Biochemist: The target is CyaY, the bacterial frataxin homolog involved in iron-sulfur cluster assembly.

Its sequence is: MNNTAFSKLAETTIVYIVDKIEEQDLEGIIDVDLQGDILNLDTENGIYVINTQSASKEIWLSSPVSGPHHFFYEQGKWKSRIGFELMVLLTEELGIRFDKYEIF

The starting minibinder, of 87 residues, is: SEEERIEEAIEEADQFKLVFDILLDLLQKALDEEGNTHKGDLIVKTLENVIAFSKEELKDFDTDEVFKEYEEKLNKLKAKLEAKKNQ

Structure prediction before any mutation:
Amino acid sequence: MNNTAFSKLAETTIVYIVDKIEEQDLEGIIDVDLQGDILNLDTENGIYVINTQSASKEIWLSSPVSGPHHFFYEQGKWKSRIGFELMVLLTEELGIRFDKYEIF
Amino acid sequence: SEEERIEEAIEEADQFKLVFDILLDLLQKALDEEGNTHKGDLIVKTLENVIAFSKEELKDFDTDEVFKEYEEKLNKLKAKLEAKKNQ
């Protein structure tokens, strides 16, 4: 995957995450702050930092619950090398449904 | 290759600095807010976890002075947070 394709894919993924949180967090308990390619989620359990790493073509997550994760895109999903999937992890930790996310 | 490992380490160190600086700024804002010591405690715990995870990721590289600098910054704000609880 080239850098332009990665950038579009990562941007679409981050926008999707924001959209699903804003759609479902009706009580506003998650404060969403997107600046450039860095997404902060201020939650009751601490602060998630999600950003992109163009050199490795990965999405990186710092979770206050589960620590750091590096996700690469494979077969329509963002996966870590130790068996996590980004959308599954965020669904479980945030209680927001990011069902069957397949990019495009 | 050794070059790929070095490049990954540089990226990880840059990521640590980025994440840590963001969280330090949020901690400073929490300190400026009246009565927000619980939020401050959550951010401190997040910062301590970030340091611990980053030290493990970078254990094969000479980064001790970088972590010491960031630990000093955290300790100063922790002291301010603790002082605020005693007001």

Where does it sit?

Structural biologist: Its first two helices lie across the target's beta sheet, over I38, I47, V49 and W60, and reach the adjoining loops. All the structures and binding effects here are computed, not measured.

Biochemist: How does binding shift, if at all, with L26I in the binder?

Structural biologist: It doesn't shift appreciably in the prediction, so the start remains the incumbent, our best design so far. Both side chains rest against target I47 from helix 1, suggesting that either hydrophobic shape serves.

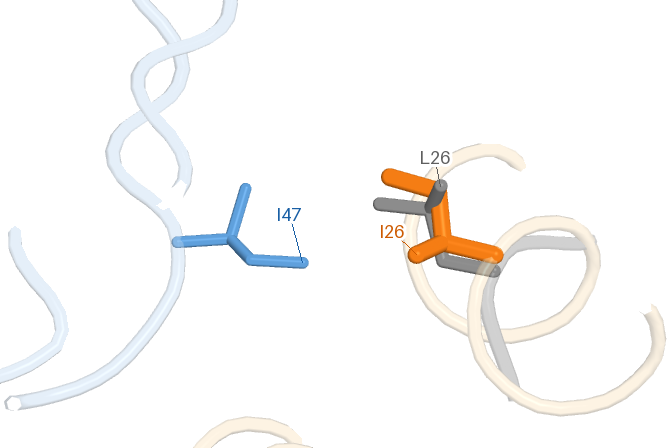
L26I beside target I47, with the old side chain gray, the new one orange and target residues blue. In every panel, a dashed line is a polar contact in that particular model; the text counts only contacts that most of the models share.

Biochemist: Does the E11I mutant bind better or worse than the incumbent?

Structural biologist: Far worse; predicted binding drops sharply. Binder E11, on helix 1, only grazes target Q53 and A55, and the mutant cannot be placed reliably. This spot may prefer a polar residue, but such light contacts don't explain so large a loss.

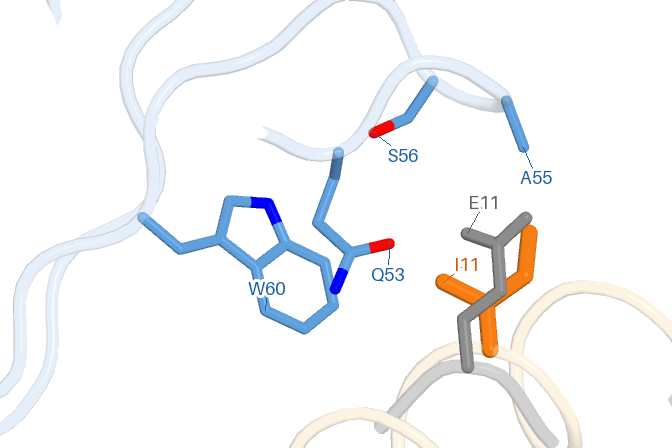
E11I with target Q53, A55, S56 and W60.

Biochemist: Would K39A tighten or loosen the grip?

Structural biologist: Loosen it, by prediction. Binder K39, on helix 2, forms a salt bridge with target D42, which alanine cannot make. That probably accounts for the loss, though the mutant's placement is uncertain.

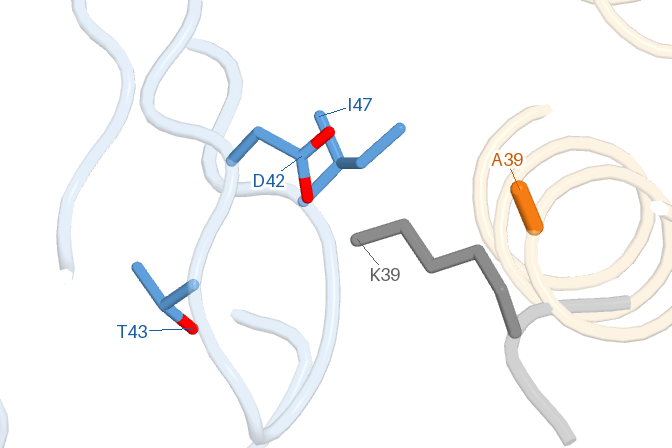
K39A with target D42, T43 and I47.

Biochemist: Is F53H a gain or a loss for binding?

Structural biologist: A predicted loss. Binder F53, on helix 2, lies against target G67 and P68. The more polar histidine may suit that surface less well, but there is no dependable model of the mutant complex.

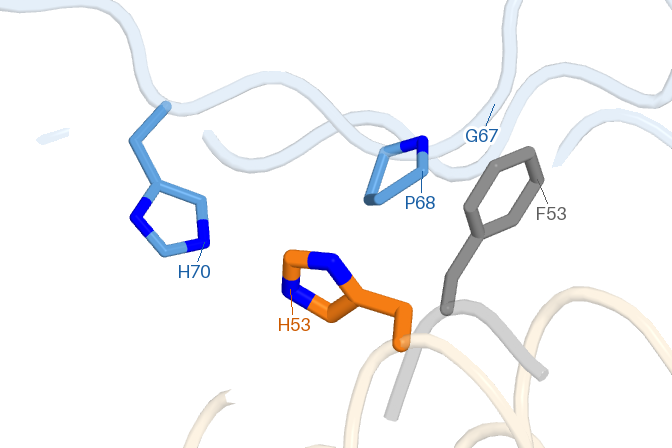
F53H with target G67, P68 and H70.

Biochemist: Would Q15W strengthen the grip?

Structural biologist: Yes, it strengthens predicted binding, and this mutant becomes the incumbent. On helix 1, glutamine hydrogen-bonds to target N51 and touches W60. Tryptophan keeps both interactions and also reaches target L61, S62 and P68, while binder N49 gains a hydrogen bond to the target's P64 backbone. The indole plausibly helps by covering more sheet while still offering a hydrogen-bond donor.

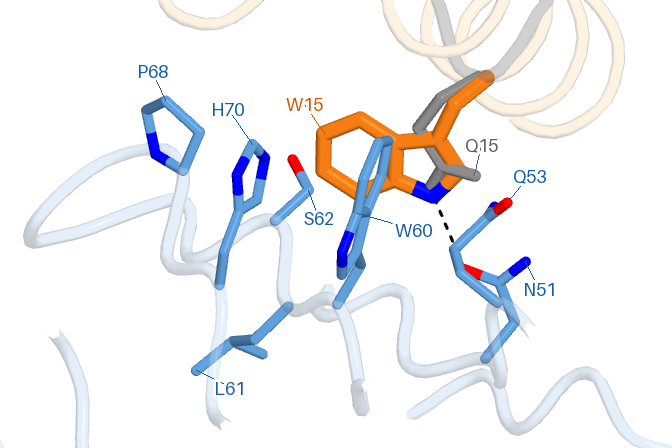
Q15W with target N51, W60, L61, S62 and P68.

Biochemist: Describe the change in predicted affinity with L18I.

Structural biologist: Predicted affinity falls. Leucine on helix 1 sits against target I38, which isoleucine hardly reaches, perhaps because it branches nearer the backbone. Binder L42 picks up target G46, but binder E12 and T46 lose their packing against target W60 and P64, respectively.

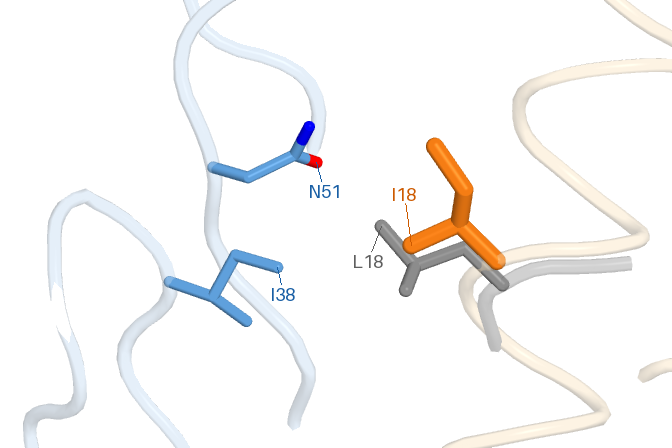
L18I with target I38 and N51.

Biochemist: Which way, if any, does V50E shift binding?

Structural biologist: Downward, as modelled. Valine on helix 2 just brushes target S62, whereas glutamate hydrogen-bonds to it and touches target P68. However, binder W15 and N49 lose their hydrogen bonds to the target. Those losses, and perhaps the cost of partly burying a charge, seem to outweigh the new contacts.

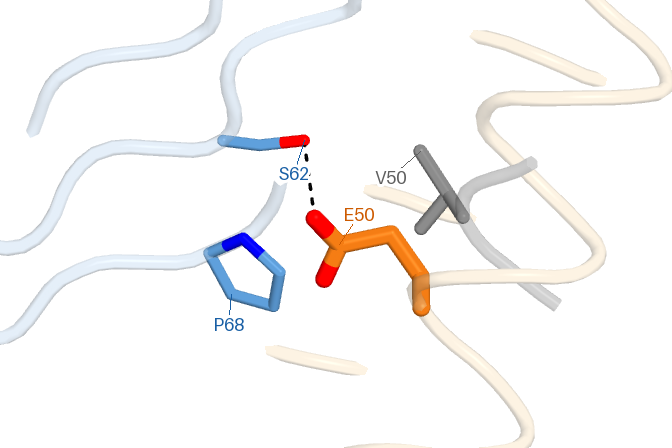
V50E with target S62 and P68.

Biochemist: I'm considering ordering F53D. Is it better or worse than the incumbent?

Structural biologist: Worse; computed binding drops. The binder's phenylalanine spans target S66, G67 and P68 in the incumbent, while aspartate keeps only P68. Binder E12 and N49 also lose hydrogen bonds to the target. A small, charged group appears a poor replacement for the ring.

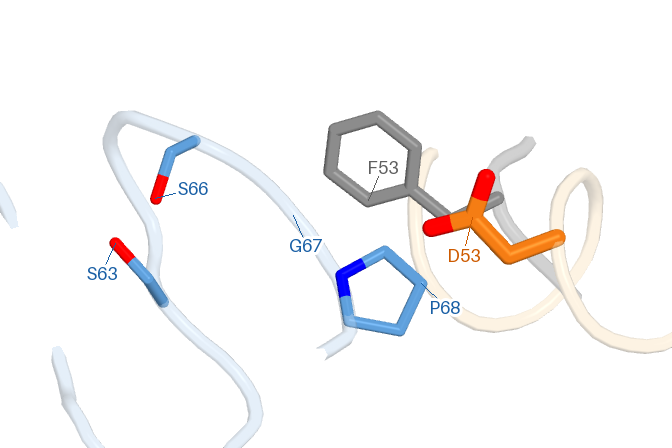
F53D with target S66, G67 and P68.

Biochemist: Does F16Y tighten or loosen the hold?

Structural biologist: It is expected to loosen it. Either ring meets target P68 from helix 1, so the contacts leave the cost of the added hydroxyl unexplained.

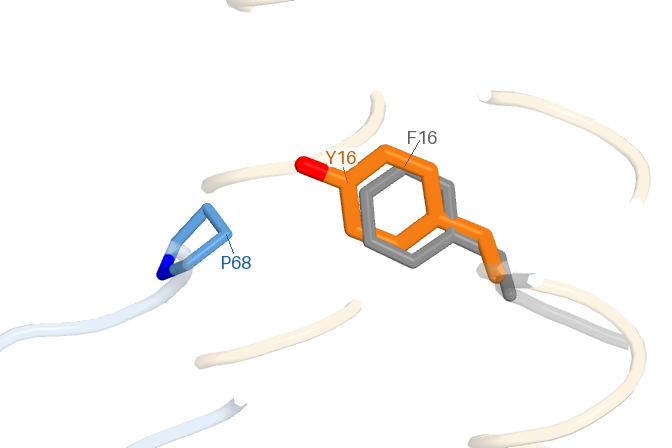
F16Y with target P68.

Biochemist: Do you see F53L as a gain or a loss?

Structural biologist: A large loss in predicted binding. Leucine retains target G67 and P68 but gives up S66, and binder E12 loses its hydrogen bond to target H70. Hydrophobicity alone seems insufficient; the flat phenyl shape may matter too.

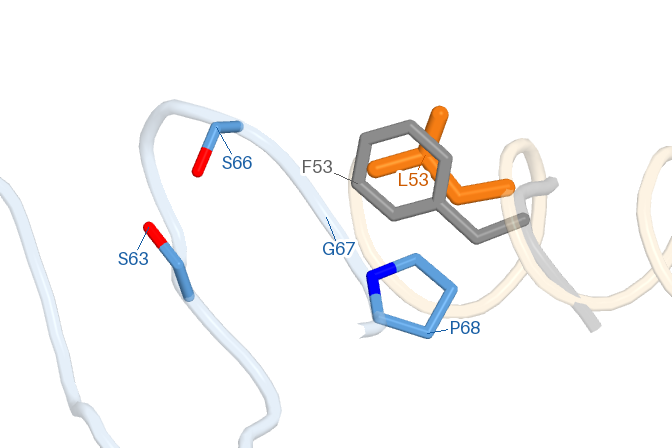
F53L with target S66, G67 and P68.

Biochemist: Would W15N give a stronger grip?

Structural biologist: No, the modelled grip weakens. Asparagine hydrogen-bonds to target N51 and Q53 and still touches W60, but loses tryptophan's reach to L61, S62 and P68. Binder E12 and N49 lose their hydrogen bonds to the target too. Extra polar contacts apparently cannot replace broad coverage here.

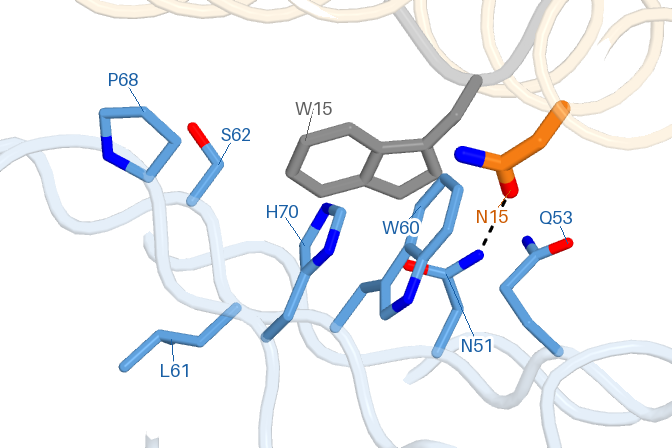
W15N with target N51, Q53, W60, L61, S62 and P68.

Biochemist: What happens to predicted affinity with E12Y?

Structural biologist: It falls. Glutamate on helix 1 leans on target W60 and H70 and hydrogen-bonds to that histidine. Tyrosine preserves the packing without the bond, which suggests the carboxylate matters, although contacts also rearrange elsewhere.

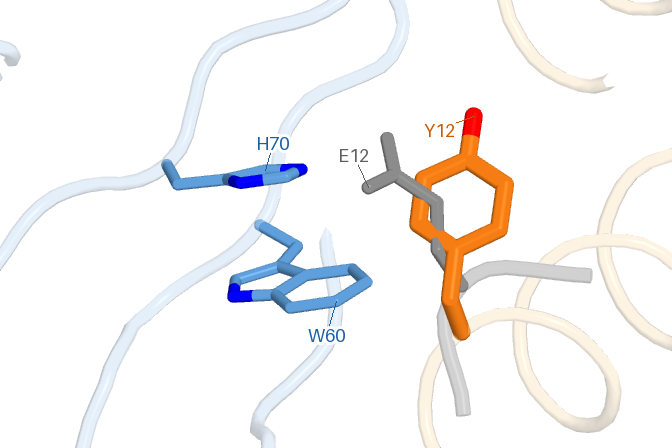
E12Y with target W60 and H70.

Biochemist: How does binding move, if at all, with E8R?

Structural biologist: Sharply upward in the prediction, and this substitution joins Q15W in the incumbent. Glutamate, early in helix 1, has no consistent partner, while arginine forms a salt bridge with target E58 and a hydrogen bond to target H70. Reversing the charge near an acidic residue probably drives the gain. Elsewhere, binder I22 replaces V19 against target V49, and binder W15 slips off target L61 and S62.

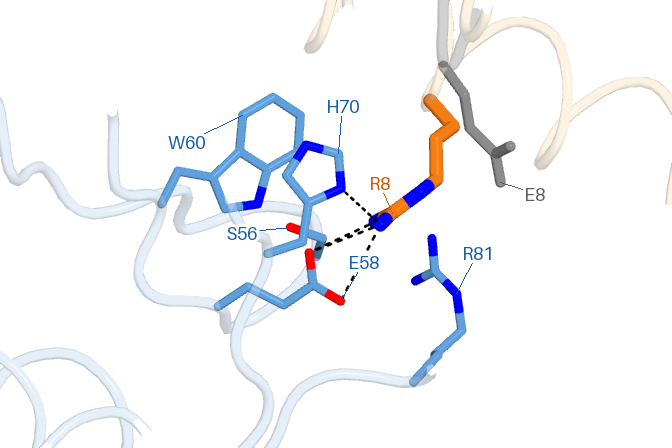
E8R with target E58, W60 and H70.

Biochemist: If I order F53N, should I expect better or worse binding than the incumbent's?

Structural biologist: Far worse, by prediction. Phenylalanine now touches target P68 and H70, but asparagine reaches only P68. Binder W15 regains some packing yet loses its hydrogen bond to target N51. Again, the broad nonpolar ring seems hard to replace.

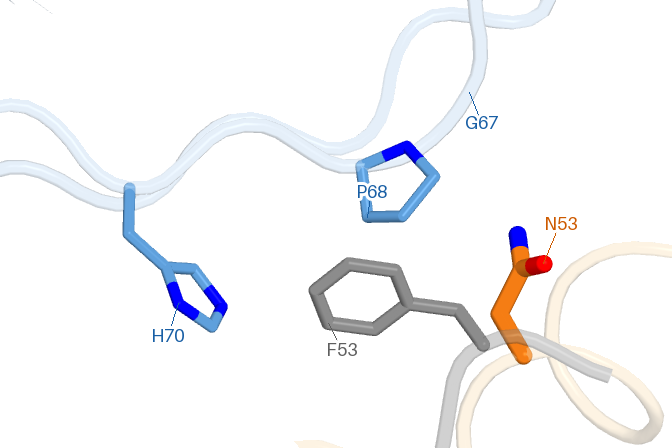
F53N with target G67, P68 and H70.

Biochemist: Would L26F make the grip tighter or looser?

Structural biologist: Tighter, as computed, so it is carried into the incumbent. Leucine contacts only target I47, whereas phenylalanine extends over N40 and D42 as well. Binder K39 also gains a hydrogen bond to the target's T43 backbone. The ring likely covers surface that leucine and isoleucine leave open.

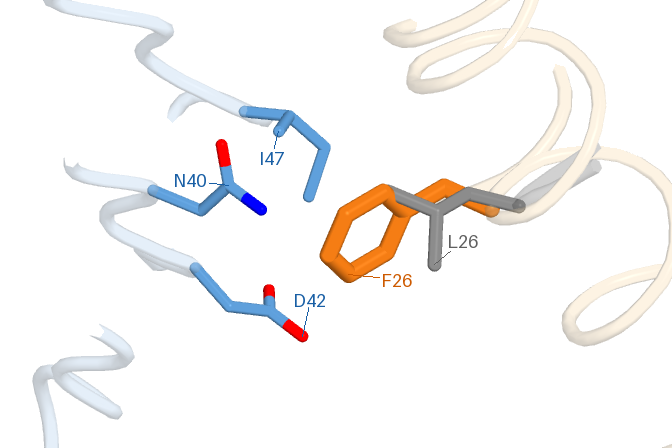
L26F with target N40, D42 and I47.

Biochemist: Does T46V come out as a gain or a loss?

Structural biologist: Seemingly a loss in modelled binding. Both residues meet target P64 from helix 2, but binder K39 loses its bond to the target's T43 backbone, and binder L42 leaves target G46. Exchanging a hydroxyl for a methyl may alter how the helix sits.

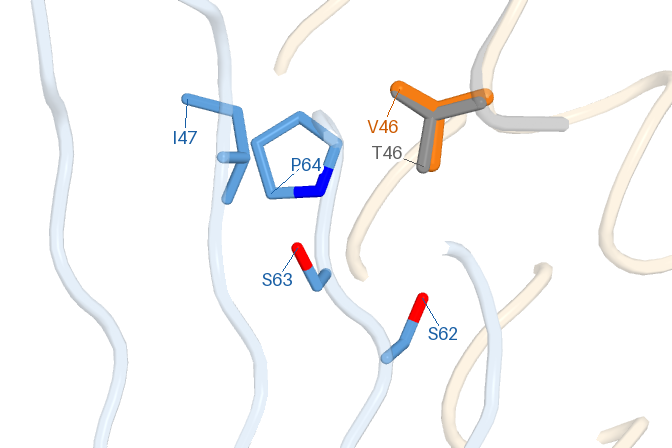
T46V with target I47, S62, S63 and P64.

Biochemist: Does F26Q strengthen the hold on the target?

Structural biologist: No, it weakens predicted binding. Glutamine keeps target I47 but loses N40 and D42, and binder K39 and E11 each lose a hydrogen bond to the target. A flexible polar chain presumably covers this patch less well than the ring.

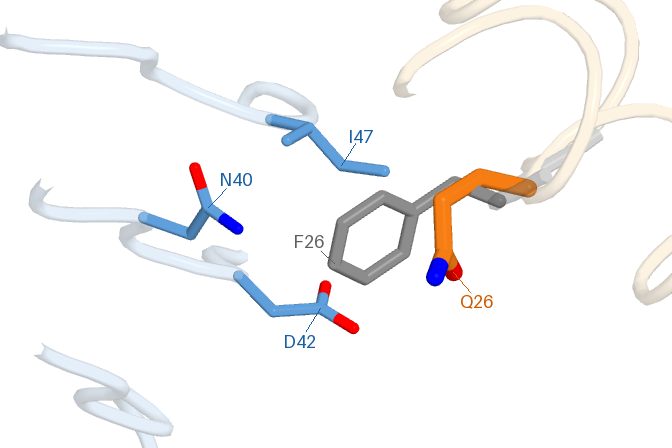
F26Q with target N40, D42 and I47.

Biochemist: Which design ranks highest overall?

Structural biologist: E8R+Q15W+L26F, which is predicted to bind far better than the start and has a confidently modelled interface.

Its sequence is: SEEERIERAIEEADWFKLVFDILLDFLQKALDEEGNTHKGDLIVKTLENVIAFSKEELKDFDTDEVFKEYEEKLNKLKAKLEAKKNQ

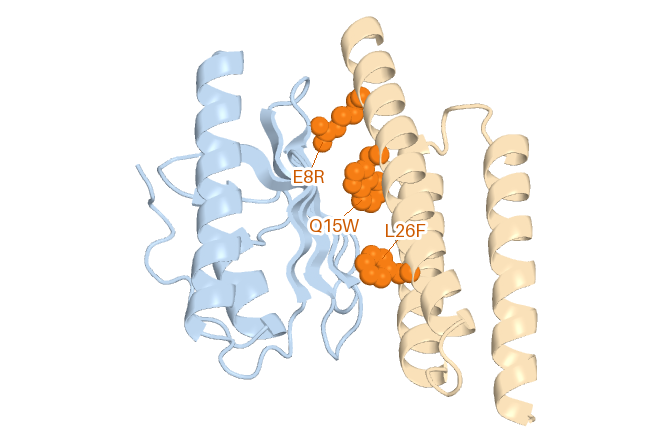
The final complex, with the target pale blue, the binder pale orange and the E8R+Q15W+L26F side chains as orange spheres.

Biochemist: What does this target want from a binder?

Structural biologist: On helix 1, the predictions favor arginine at position 8 for target E58, glutamate at 12 for target H70, and tryptophan at 15 to cover target W60 and P68 while bonding to N51. They prefer leucine at 18 against target I38 and phenylalanine at 26 across target N40, D42 and I47.

On helix 2, they favor lysine at 39 for target D42, threonine at 46 beside target P64, and phenylalanine at 53 on target P68, where histidine, aspartate, leucine and asparagine all fall short.

They argue against isoleucine at binder positions 11 or 18, tyrosine at 12 or 16, glutamate at 50, and trading the rings at 15 and 26 for smaller polar side chains.